The target is an SCP domain-containing protein from Alphaproteobacteria: MRAVSLLMVAALWGGLAQVGPVVAQGHDDNGNVAYVFDLINAEREDRGCDPLNFDPRLARAAQRHADAMARQNFFAHKGPDGTSAGQRAISSGYRWIMVAENIAAGHMRPDDVVEGWMNSPGHRANILSCTLTDTGIALSYQPDDRPLPGQRQAYRWYWVQVFARPAR

The starting design is a 65-residue minibinder: MKLLTITNYKKKKKGDVIVEFSSQVIFDEEDFDEEEIKKIIKDFIEFVDDDDDDEEFLKIEVSDE

Modelled complex:
């Protein structure tokens, strides 16, 4: 009986009932999100655009979508609830006149993600748009991820970058 | 209000390693002048070279809000 009280204290430290051994996490993953943010703004500086401002609302929208792709095992801009990137930004409190989204999945280092986006016209256009002013970036890592339907390999890493120009 | 949505999708296979990329931009054409819209579309639609990928598509949609 007295050991139960000590276990309750340990359970508080252990996060209680313990989430499963591995769950997709949407937090800063040892600075990988910050590193991608810096790389993106370096590309914009080279283009002559102002740096993007990091926006917590866009970051929340990005994180929820990255987590959804990882946990619900899909890769698409449309969320499982039918929402677009623009609707997710609005749900996070961000009103926009233009919104854009870059997503990536698979085993890639952060600089490989940015390189892959920069070597793709649509993704590069979003990164280098001087019209877009704000961004949020998220990574969801699921080490026990399952392959998407019709694939042999699980992606495990899901990246989302949301860009926007605000409405007034 | 009419929203333009432009989506570019790319999946790359290199041996057993698969990576996927997709990009999207969404805007109301009424918030931008014609030259701005042309530039947004041109910059987004720029063709990829011939040695791209097993799967790629481009989609442009117009929707009423």

The binder's second strand pairs with a target strand, making backbone hydrogen bonds to Val99, Glu101, Ile103 and Ala105. Its helix and a following loop lie near target residues Pro121 to Asn126. Below, residues numbered above 65 always belong to the target. Nothing here is measured: all structures and binding effects are computed.

The first variant puts tyrosine in place of Ile26, which rests on the target's Trp96 and Val99, and leucine in place of Asp31, which touches Ile97. The prediction: a far worse binder. No reliable pose emerges, so the contacts cannot say why.

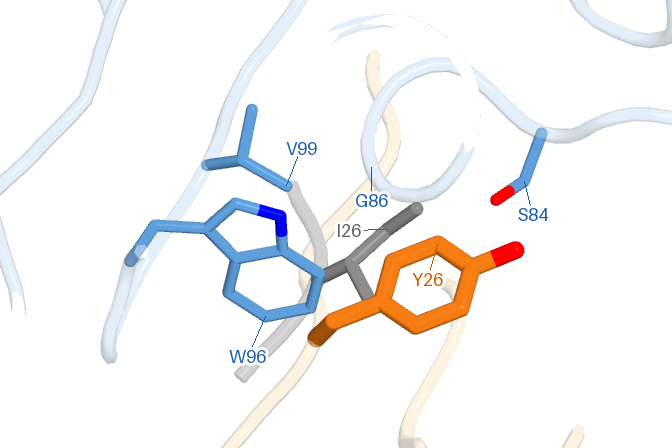
Tyrosine at 26, overlaid on the earlier pose near Trp96 and Val99, with old side chains gray, new ones orange and target residues blue. Throughout, dashed lines are the polar contacts of just the one model drawn; the discussion ignores those that don't recur across predictions.

Gln24 lies against the target's His77 and pairs with Glu101, while Asn8 and Asp43 only graze the area around Pro121. If the binder takes on methionine at 24, lysine at 8 and leucine at 43, its engagement will likely be severely impaired. The pose is again uncertain, and no single substitution can be blamed.

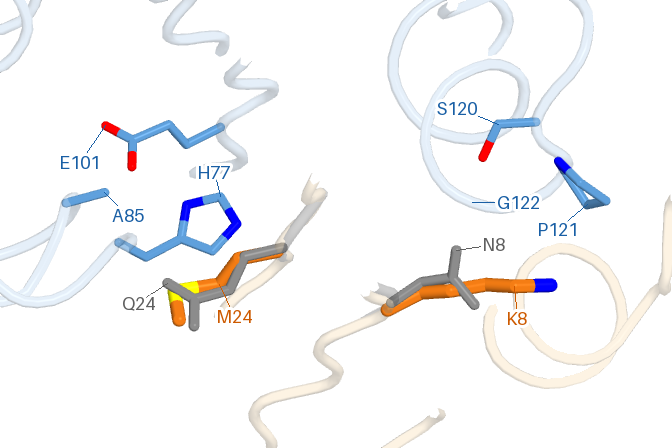
Methionine at 24 and lysine at 8, with target His77, Glu101 and Gly122.

Next, aspartate replaces both Lys10, which skims the target's Asn119, and Glu46, which forms a salt bridge with Arg124. Modeled binding appears unaffected. The shorter acid at 46 loses the bridge, suggesting that it contributes little.

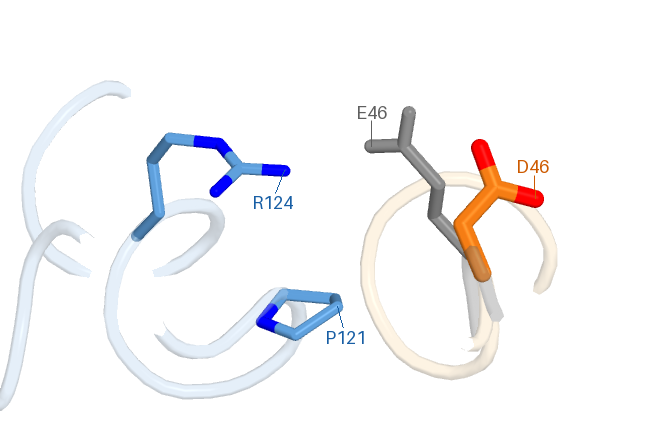
Aspartate in place of Glu46, with target Pro121 and Arg124.

Tyr9 leans on the target's Phe75, Lys11 brushes Gln151 and Tyr155, and Val48 touches Pro121. With isoleucine, arginine and alanine in their respective places, the binder is a weaker predicted hit than the current lead, still the starting design. Ala48 keeps its contact, but Ile9 leaves Phe75, and losing that aromatic pairing may be the cost.

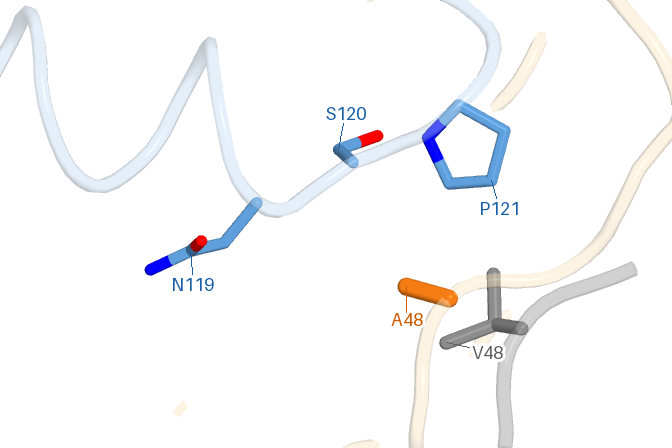
Alanine in place of Val48, with target Pro121.

Lysine goes in place of Glu20, which hydrogen-bonds to the target's Tyr155, and glutamine in place of Ser22, which hydrogen-bonds to His77. The computed result: a worse binder. Backbone pairing survives, but both side-chain bonds vanish, and Gln22 bonds to the Phe75 backbone instead. A small hydroxyl may suit this spot better.

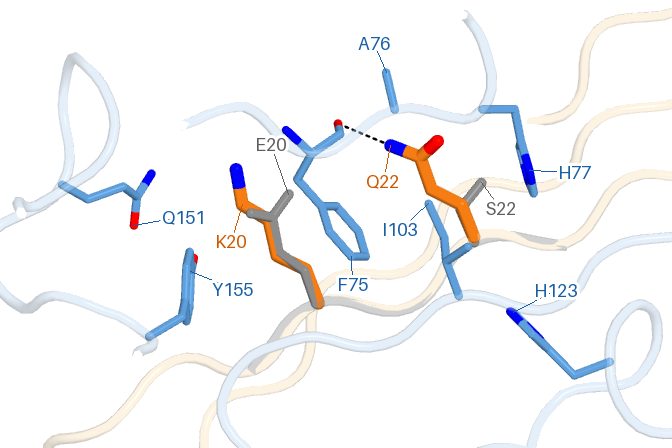
Glutamine at 22 and lysine at 20, with target Phe75, His77 and Tyr155.

If isoleucine replaces that same Glu20, and glutamate replaces Phe44, which sits on the target's Gly122 and Ala125, engagement will likely be preserved. Ile20 still covers Phe75 and Tyr155, while Glu44 makes only glancing contact. The hydrogen bond from position 20 therefore looks dispensable.

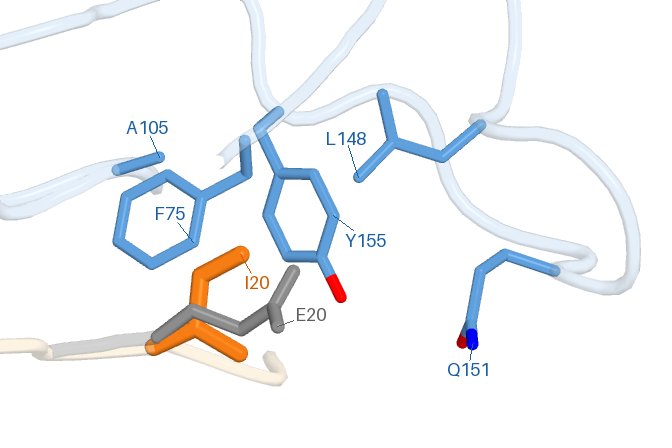
Isoleucine in place of Glu20, with target Phe75 and Tyr155.

Phe21 nestles among the target's Ala104, Met108, Gly116, Trp117 and His123, and Asp28 just reaches Ile97. This variant has glutamate at 21 and lysine at 28, and modeled binding is enhanced. Glu21 hydrogen-bonds to His107, while Lys28 lies along Trp96 and bonds backbone to backbone with Ile97. The new polar anchor, the longer strand pairing or both could explain the gain. This becomes the current lead.

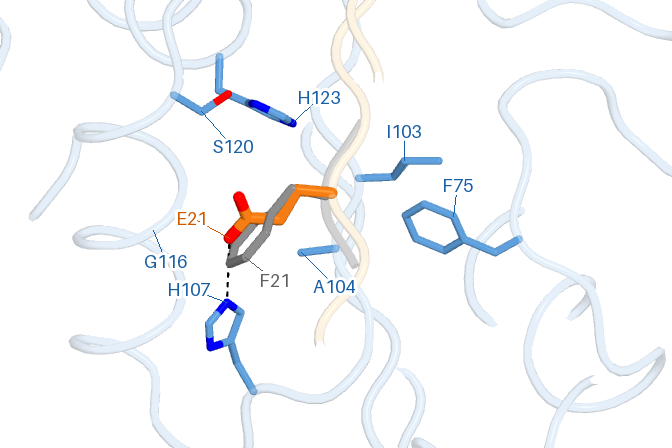
Glutamate in place of Phe21, with target Ala104, His107 and Gly116.

With glutamate in place of Asp31, beside the target's Ile97, and histidine in place of Phe44, over Gly122, the binder is a far stronger predicted hit. Glu31 keeps the Ile97 contact, and Lys28 joins it. His44 rests on Ala125 and hydrogen-bonds to Asn126, which phenylalanine's ring cannot do. That may be the advantage, though the substitutions are not tested apart. Both carry forward.

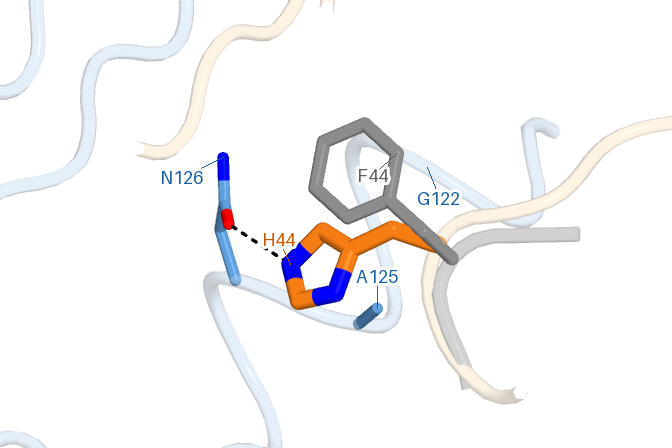
Histidine in place of Phe44, with target Ala125 and Asn126.

Glutamine replaces both Asn8, which touches the target's Gly122, and Val48, which now has no lasting contact. The prediction: no real change in binding. Gln8 bonds to the Gly122 backbone and Gln48 grazes Pro121, apparently to little effect. The lead stays.

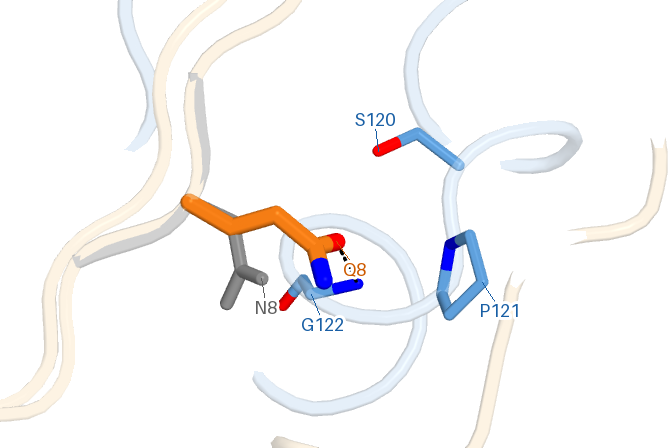
Glutamine in place of Asn8, with target Gly122.

Glu21 bonds to the target's His107 and touches Gly116, Glu31 meets Ile97, and Phe32 spans Ile97 and Met98. If they become aspartate, leucine and tyrosine respectively, engagement will likely be greatly impaired. Asp21 keeps His107 but loses Gly116, Leu31 stays on Ile97, and Tyr32 lets go of it. Thinner packing may contribute.

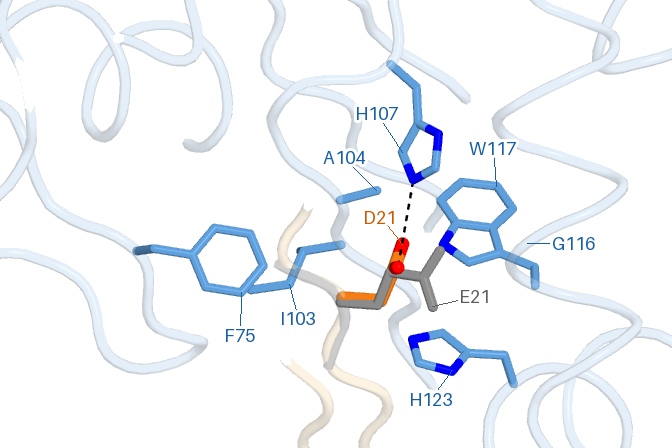
Aspartate in place of Glu21, with target His107 and Gly116.

Valine stands in for Ile18, whose backbone bonds to the target's Gln153, and glutamine for the disengaged Val48. Binding appears unaffected in the model. Val18 trades that bond for contact with Tyr155, and Gln48 settles on Pro121, perhaps an even exchange.

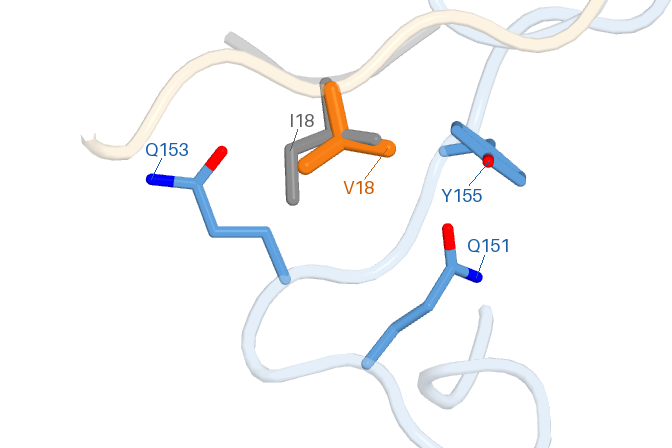
Valine in place of Ile18, with target Gln153 and Tyr155.

Phe27 and Ile40 both press on the target's Met98. With tyrosine at 27 and valine at 40, the binder is a far weaker predicted hit. Tyr27 stays on Met98, but the shorter Val40 loses touch. Either that gap or a hydroxyl in greasy surroundings could be responsible.

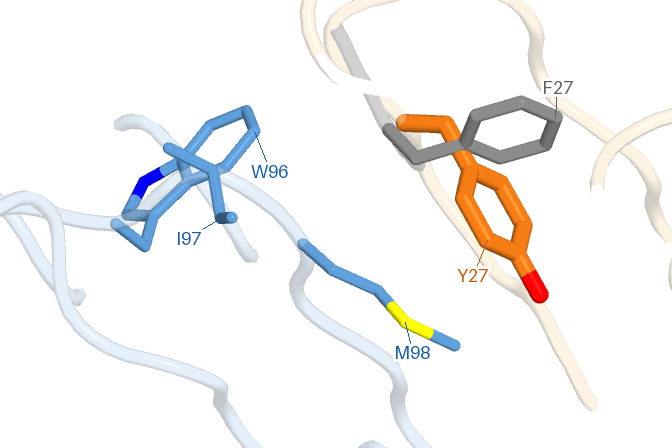
Tyrosine in place of Phe27, with target Met98.

Valine replaces Ile26, on the target's Trp96 and Val99, methionine replaces Phe32, on Ile97 and Met98, and tryptophan replaces Ile40, also on Met98. The computed result: a much worse binder. Those contacts all persist, and Trp40 adds Ala125 and a hydrogen bond to Ser129. However, His44 loses its bond to Asn126, so the bulky ring may be disturbing the helix's fit.

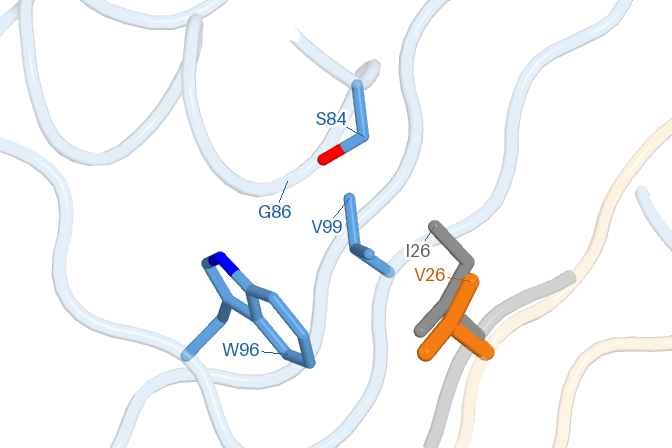
Valine in place of Ile26, with target Trp96 and Val99.

If phenylalanine replaces Ile18, by the target's Gln153, and lysine replaces Gln24, which meets His77, Glu101 and Asn126, engagement will likely be sharply impaired. The pose shifts. Phe18 moves to Gly106 and His107, Lys24 loses the backbone bonds to Glu101 and Asn126, and Tyr9 and Glu20 leave Phe75. Disrupted strand pairing is a plausible cause.

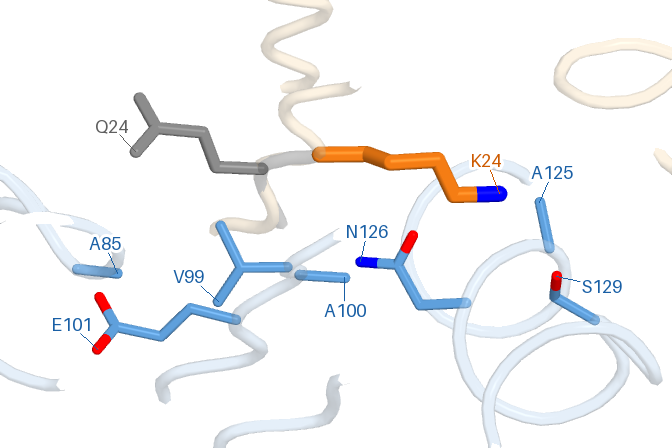
Lysine in place of Gln24, with target Ala100, Glu101 and Asn126.

Here valine replaces both Lys10, which has no stable target contact, and Phe27, which touches Met98, while glutamine replaces the disengaged Val48. Modeled binding is enhanced. Val10 stays clear, Val27 only skims Ile97 and Met98, and Phe32 gains Thr131. Gln48 rests on Pro121 and bonds to the Asn119 backbone. Since Gln48 featured in earlier neutral variants, it may need the valines to help. This is the new current lead.

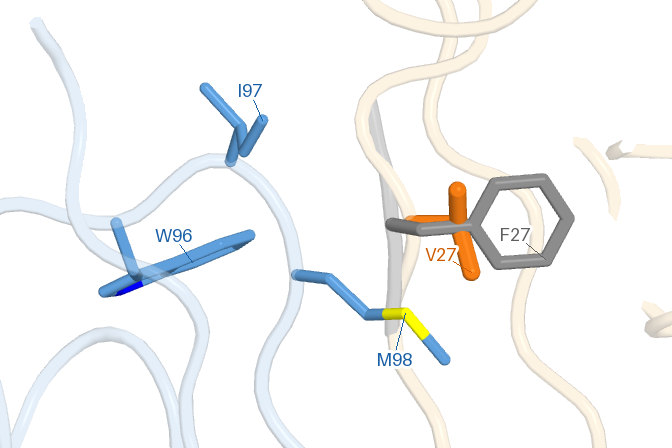
Valine in place of Phe27, with target Ile97 and Met98.

Asn8 touches the target's Gly122, Ile18 meets Gln153 and Tyr155, and Asp53 has no steady partner. With glutamine, valine and glutamate in their respective places, the binder is a comparable predicted hit. Gln8 bonds to Ser120 and Gly122, Val18 loosens its hold, and Glu53 remains free. Small gains and losses may cancel, and the lead stays.

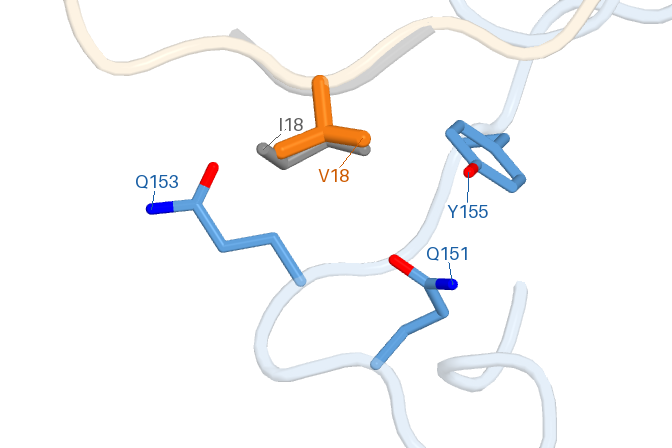
Valine in place of Ile18, with target Gln153 and Tyr155.

Glutamine again replaces Asn8, by the target's Gly122, now with lysine in place of Glu46, which bridges to Arg124. The prediction: essentially unchanged binding. Gln8 bonds to the Gly122 backbone, and Lys46 keeps touching Pro121 without the bridge. Even charge reversal seems tolerated here.

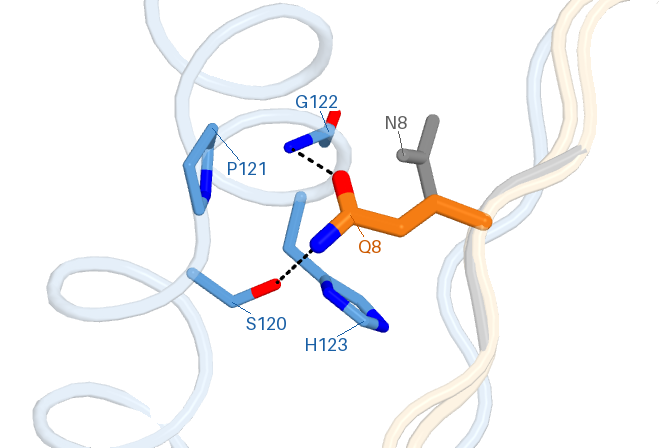
Glutamine in place of Asn8, with target Gly122.

Glu20 bonds to the target's Gln151 and Tyr155, Ile26 rests on Trp96 and Val99, and Lys39 sits near the target's like-charged Arg47. If they become aspartate, phenylalanine and glutamate respectively, engagement will likely be heavily impaired. Asp20 loses Gln151, Phe26 spreads toward Ser84, and Glu39 finds no partner. Bonds to Asn119, Asn126 and Gln153 also disappear, so the larger ring may be unsettling the interface.

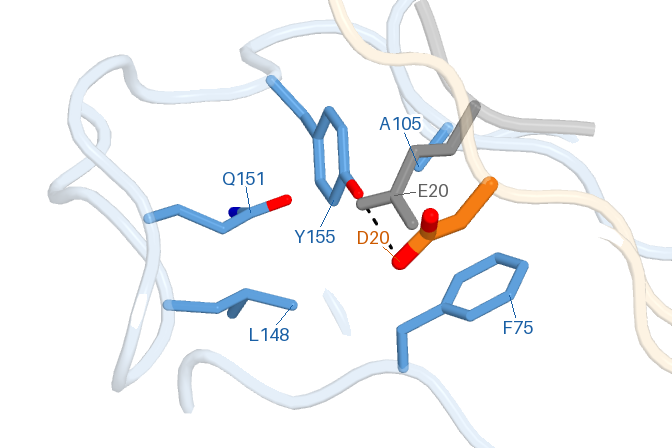
Aspartate in place of Glu20, with target Gln151 and Tyr155.

The best design overall carries Val10, Glu21, Val27, Lys28, Glu31, His44 and Gln48, and is predicted to bind far better than the start, with a confidently modeled interface: MKLLTITNYVKKKKGDVIVEESSQVIVKEEEFDEEEIKKIIKDHIEFQDDDDDDEEFLKIEVSDE

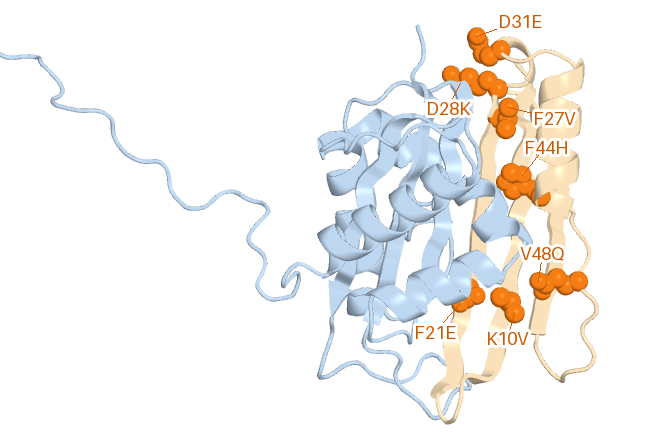
The final complex, with the target pale blue, the binder pale orange and changed side chains as orange spheres.

The predictions favor a binder whose strand, from position 20 to 28, pairs with the target's backbone from Ala105 to Ile97. Along it, they favor glutamate at 21 for His107, serine at 22 for His77, glutamine at 24, isoleucine at 26 for Trp96 and Val99, and lysine at 28 along Trp96. Around the strand, the favored set is Tyr9 on Phe75, Glu31 on Ile97, nonpolar Phe32 and Ile40 on Met98, a hydrogen-bonding histidine at 44 for Asn126, and glutamine at 48 near Asn119.

Positions 8, 10 and 46 look forgiving, the Arg124 salt bridge seems optional, and position 27 needs no ring. The predictions argue against replacing Gln24, Ile26, Phe32 or Ile40, or putting leucine at 31. Each such variant fares far worse, though always with other substitutions alongside, so these warnings apply most firmly to the combinations tried.